Target, hydrogenase 2 maturation protease from Eubacteriales: MEKVTVLGIGNLLLKDDGIGIHVIDHLKELEYDSNYNVELIDGGTCILDLLDVFMQNERIIVLDSIKGGHEPGTIYKLTPEELGTYIKSTTSLHDVQVLDILRDAKYLGFDPEVVIIGIEPEEITFDLELSPMIKGTIPKIIDVINEELNIEIA

Starting binder, a 68-residue minibinder: SKITKEEYEEYLKNYHRLAREFVKIVKKYELKEELLGLGFSQEETNEILDEMFRAYARSKGLKFLEEQ

The site consists mostly of target loops. Leu12, Leu13, Leu14, Phe126 and Leu128 offer hydrophobic surface, with Thr125, Asp127 and the strand residue Asp42 among the polar groups around them. The binder meets it mainly with its first and third helices. All structures and binding outcomes here come from computation, and none is measured. Each design is built on the best so far, the reference, which is initially the starting binder.

The first design swaps binder Ala19 to Trp, where the first helix rests on target Leu13. The modelled interface deteriorates sharply. No reliable pose emerges, so there are no new contacts to read, but an indole probably needs more room than this spot offers.

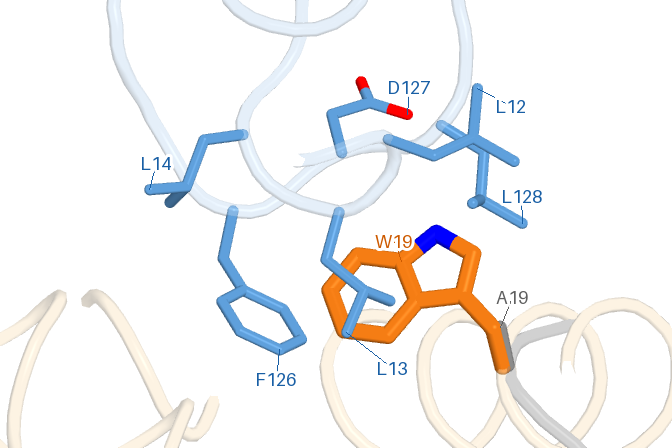
Ala19 to Trp overlaid on the reference pose, with the old side chain gray, the new one orange and target residues, including Leu13 and Phe126, blue. Each close-up shows one of several predicted models, with close polar atoms joined by dashes; the description keeps to bonds found in a majority of the models.

Binder Leu12, in the same helix, lies against target Asp42. Swapping Leu12 to Phe is predicted to be very damaging. The ring reaches target Gly43 and Gly44 as well as Asp42, while binder Tyr8 loses its hydrogen bond to the Asp42 backbone. The added bulk may disturb the neighboring fit.

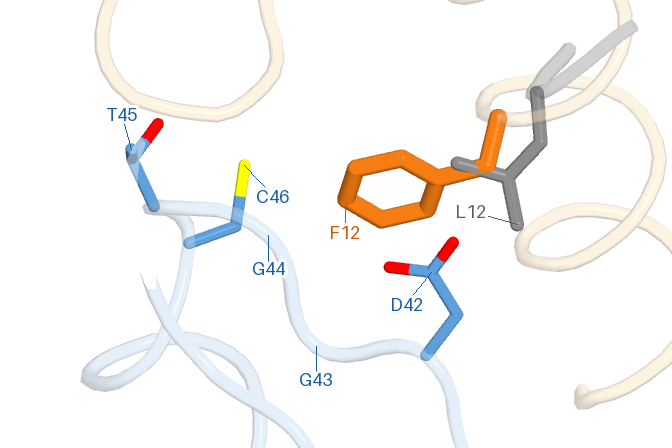
Leu12 to Phe beside target Asp42, Gly43 and Gly44.

Next, binder Lys2 to Glu comes with Ala19 to Lys. Lys2 only grazes target Asp52, and Ala19 sits on Leu13. The predicted effect is strongly negative, and the binder cannot be placed with confidence. A long, charged side chain on a leucine is a plausible cause, though the swap at position 2 may contribute.

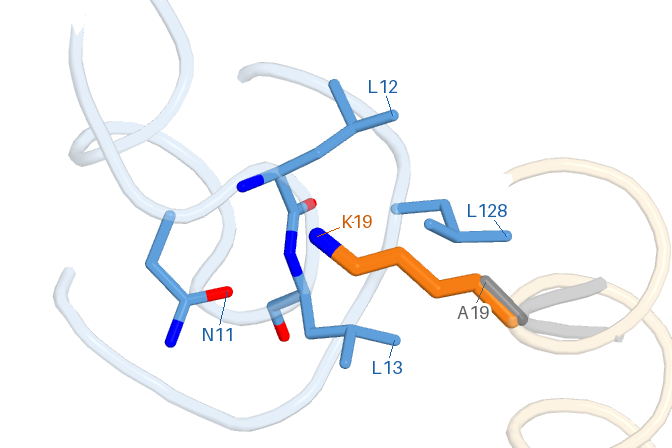
Ala19 to Lys overlaid on the reference pose, near target Leu13 and Leu128.

Another design pairs binder Arg20 to Gln with Lys32 to Ile. Arg20 leans on target Leu128, while Lys32, in the second helix, contacts Phe126 and hydrogen bonds to its backbone and to Thr125. The pair is predicted to be tolerated. Gln20 still meets Leu128, and Ile32 keeps the Phe126 packing without the hydrogen bonds, which suggests they are dispensable. Binder Ala19 shifts from Leu13 to Leu128, and Tyr8 picks up target Cys46.

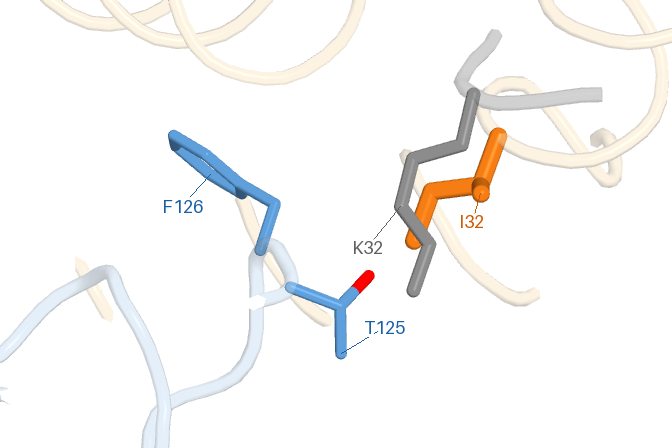
Lys32 to Ile next to target Thr125 and Phe126.

Binder Lys13, in the first helix, has no stable contact with the target. With Lys13 to Arg, the predicted effect is neutral. Arginine keeps the charge and finds no partner either.

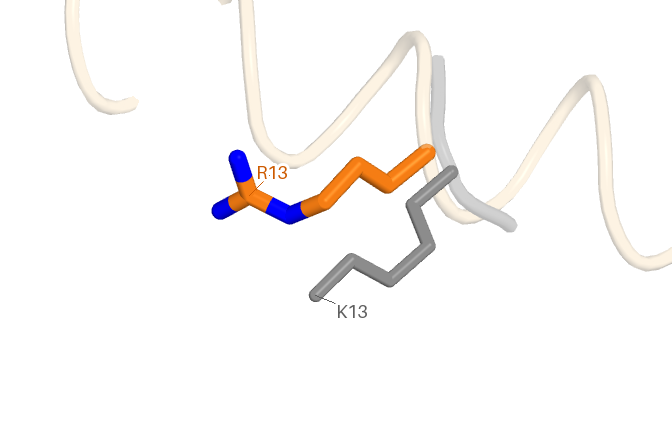
Lys13 to Arg, with no target residue close enough to draw.

In the third helix, binder Gln42 touches and hydrogen bonds to target Thr125. Shortening Gln42 to Asn leaves the modelled interface about as good as before. Asn42 bonds to the backbone of target Ile124, and binder Asn46 loses its own bond there, so the polar contacts seem merely to rearrange.

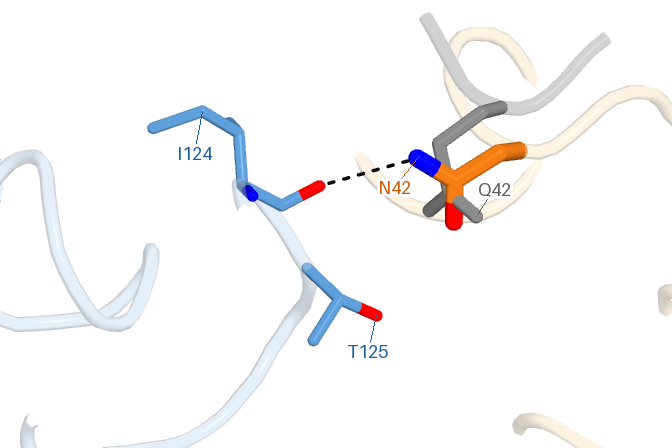
Gln42 to Asn alongside target Ile124 and Thr125.

Binder His16, in the first helix, packs against target Leu12. The swap His16 to Arg is predicted to be highly advantageous, and this design becomes the reference. Arginine keeps the Leu12 contact and forms salt bridges with target Asp25 and Asp42. Its length and dependable positive charge likely suit these carboxylates better than a short, often neutral histidine, outweighing the loss of binder Gln42's hydrogen bond to Thr125.

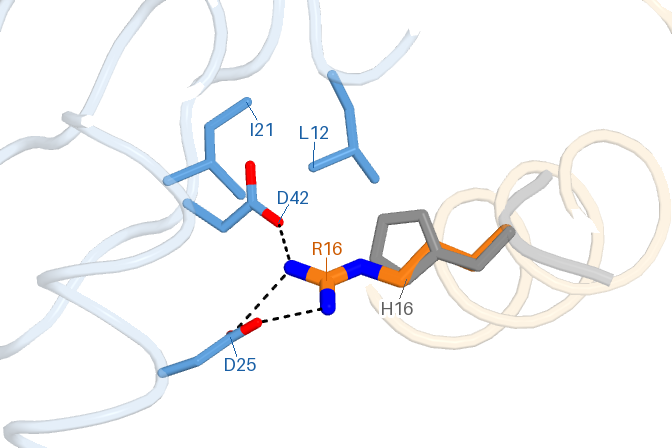
His16 to Arg among target Leu12, Asp25 and Asp42.

On that background, binder Arg16 to Lys is combined with Phe53 to His. Arg16 has the contacts just described, and Phe53, in the third helix, covers target Leu13. The modelled interface deteriorates. Both new residues keep the old partners, and binder Lys32 and Gln42 even gain hydrogen bonds to Thr125, so the contacts do not explain it. Lysine may bridge the aspartates less well, or histidine may be too polar for Leu13.

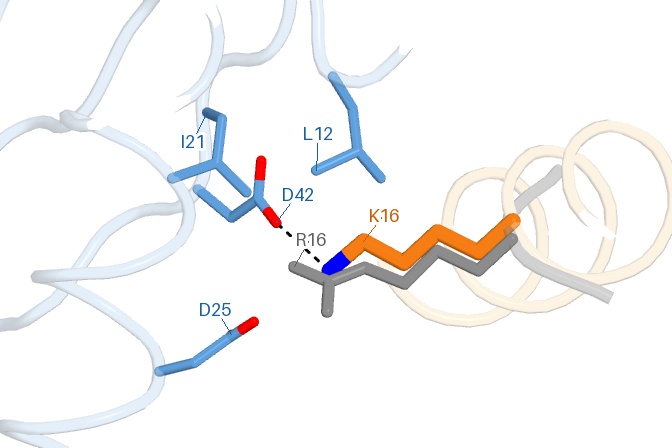
Arg16 to Lys with target Leu12, Asp25 and Asp42.

Binder Arg20, resting on target Leu128, now changes alone. Arg20 to Lys is predicted to be tolerated. Lysine makes the same contact, as glutamine did, so the hydrocarbon stem probably matters more than the tip.

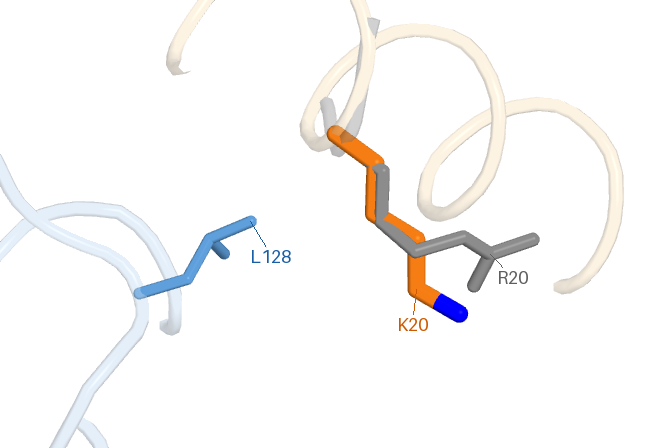
Arg20 to Lys against target Leu128.

Then come binder Asp50 to Leu and Leu62 to Met. Asp50, in the third helix, just brushes target Asn11 and Phe126, while Leu62 sits in a loop without lasting target contact. The predicted effect is positive, and the reference now carries both swaps along with Arg16. Leu50 nestles against target Leu13, Leu14 and Phe126, whereas Met62 still has no steady partner. Replacing a carboxylate beside a hydrophobic patch is the likelier explanation, although neither swap is tested alone.

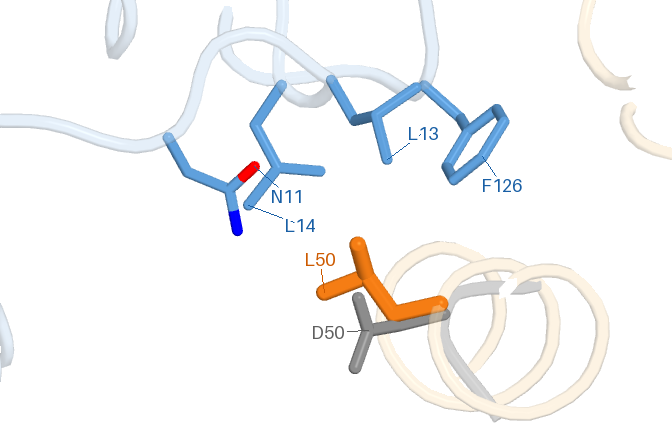
Asp50 to Leu facing target Leu13, Leu14 and Phe126.

Binder Lys27, in the first helix, forms a salt bridge with target Asp127. After Lys27 to Arg, the prediction is essentially unchanged. Arginine reaches Glu129 as well, but salt bridges at an interface's edge often add little because water competes for them.

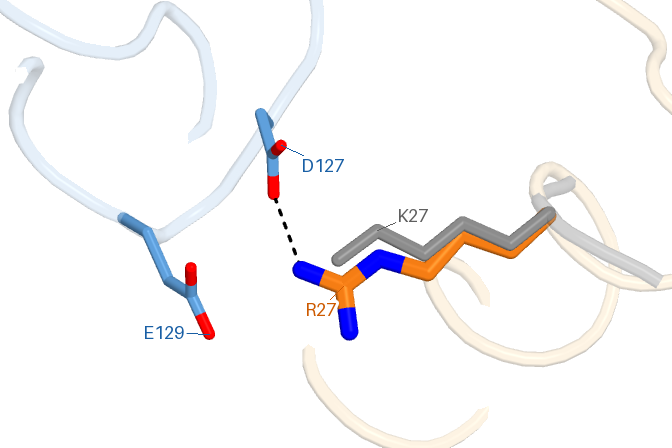
Lys27 to Arg near target Asp127 and Glu129.

Earlier in that helix, binder Glu9 makes only glancing contact with target Lys28. The charge reversal Glu9 to Lys is predicted to be tolerated. Lys9 holds no steady contact, so this position seems peripheral, and a new salt bridge between binder Lys5 and target Glu39 brings no evident net gain.

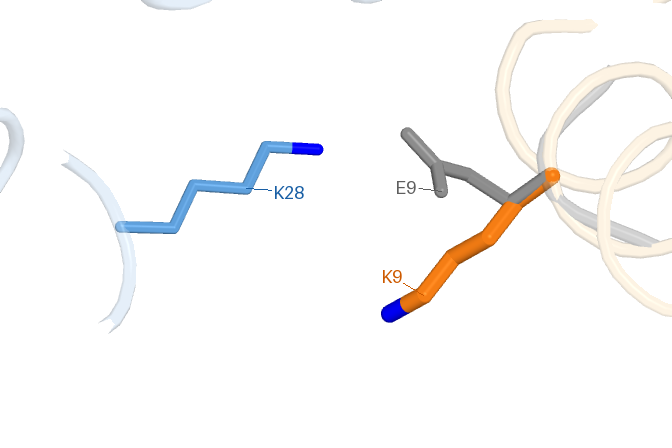
Glu9 to Lys in the vicinity of target Lys28.

Binder Glu43 to Arg reverses a charge in the third helix, at a residue with no persistent target contact. The predicted effect is negligible. Arg43 engages nothing consistently either, which probably explains it.

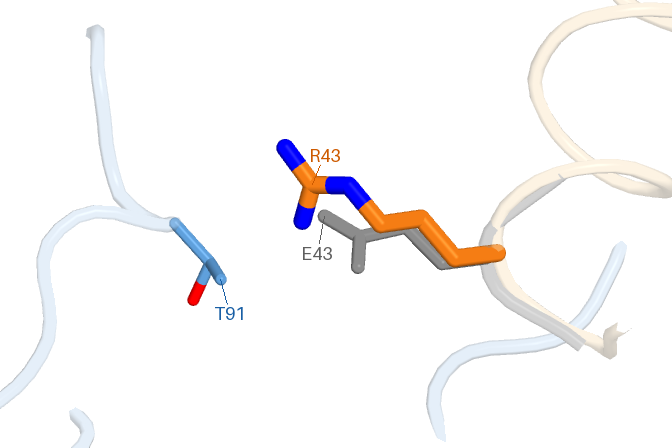
Glu43 to Arg, shown with target Thr91.

A further design joins binder Tyr8 to Lys with Asn46 to Gly. Tyr8 hydrogen bonds to the backbone of target Asp42, while Asn46 touches Leu14 and bonds to the Ile124 backbone. The modelled interface deteriorates severely. Lys8 forms a salt bridge with target Asp49 instead, and Gly46 hardly reaches Phe126. Binder Lys32 and Gln42 also lose their packing, though Gln42 regains its Thr125 bond. The lost anchors could be responsible, as could glycine loosening the helix, and the two swaps cannot be separated.

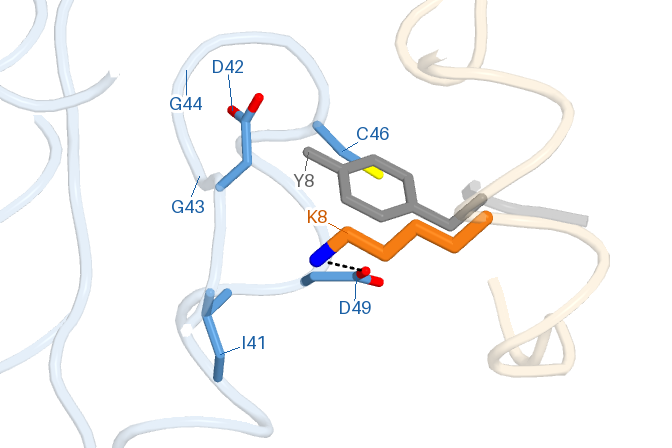
Tyr8 to Lys near target Asp42, Cys46 and Asp49.

Binder Tyr15 to Phe and Val26 to Ala both trim the first helix. Tyr15 skims target Asn11 and Leu13, and Val26 presses on Phe126. Together they are predicted to be tolerated. Phe15 lightly touches Leu13, and Ala26 scarcely meets Phe126. Binder Lys32 and Gln42 trade packing for hydrogen bonds to Thr125, and Tyr8 gains one to the target Gly43 backbone. These may compensate, or Phe126 may have enough cover already.

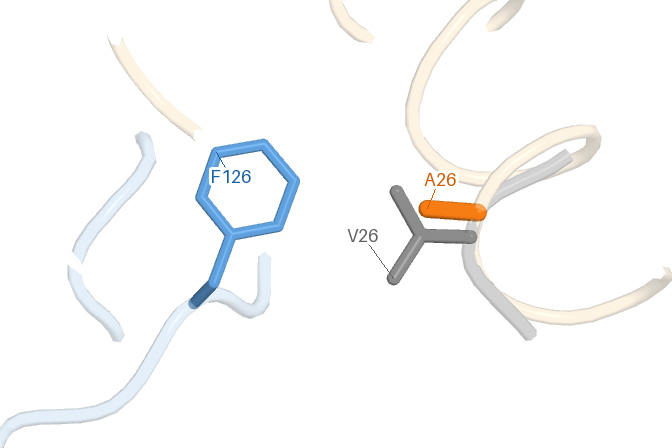
Val26 to Ala beside target Phe126.

Binder Leu12 to Val is paired with Leu50 to His. Leu12 lies on target Asp42, and Leu50 on Leu13, Leu14 and Phe126. This design is predicted to be damaging. Val12 moves to target Thr45, which binder Tyr15 now also touches, and His50 loses Leu14. Binder Ala19 slips off Leu13, and Lys32 loses its bond to the Phe126 backbone. A polar ring in the hydrophobic patch could be the cause, but so could the shorter, branched valine.

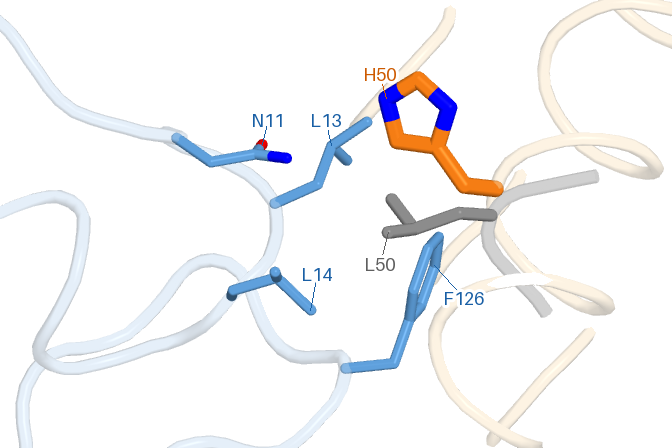
Leu50 to His facing target Leu13, Leu14 and Phe126.

The best design overall carries His16 to Arg, Asp50 to Leu and Leu62 to Met. Its modelled interface is confident and far better than that of the starting binder.

Final binder: SKITKEEYEEYLKNYRRLAREFVKIVKKYELKEELLGLGFSQEETNEILLEMFRAYARSKGMKFLEEQ

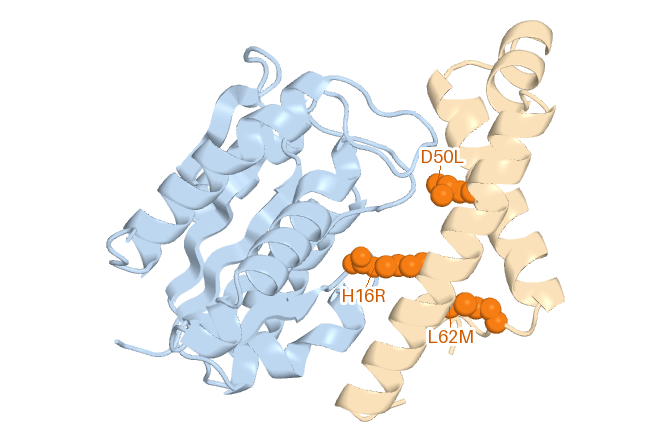
The final complex, with the target pale blue, the binder pale orange and the side chains that differ from the start as orange spheres.

For this target, the predictions favor a hydrophobic center with a well-placed positive charge beside it. The clearest preference is arginine at binder position 16, lying on target Leu12 and reaching Asp25 and Asp42. Binder Phe22, Val23, Leu49, Leu50 and Phe53 cover the patch formed by target Leu13, Leu14, Phe126 and Leu128. Nonpolar side chains appear to suit 50 and 53, though that evidence comes only from paired swaps.

The predictions also favor keeping binder position 19 small, leucine at 12, and Tyr8 and Asn46 with their hydrogen bonds to the target backbone. Avoid bulk at 12 or 19, and be wary of charge at 19, histidine on the hydrophobic patch and glycine at 46. Binder positions 9, 13, 20, 27, 42 and 43 accept the polar swaps tried, and extra salt bridges at the edge bring no clear predicted benefit.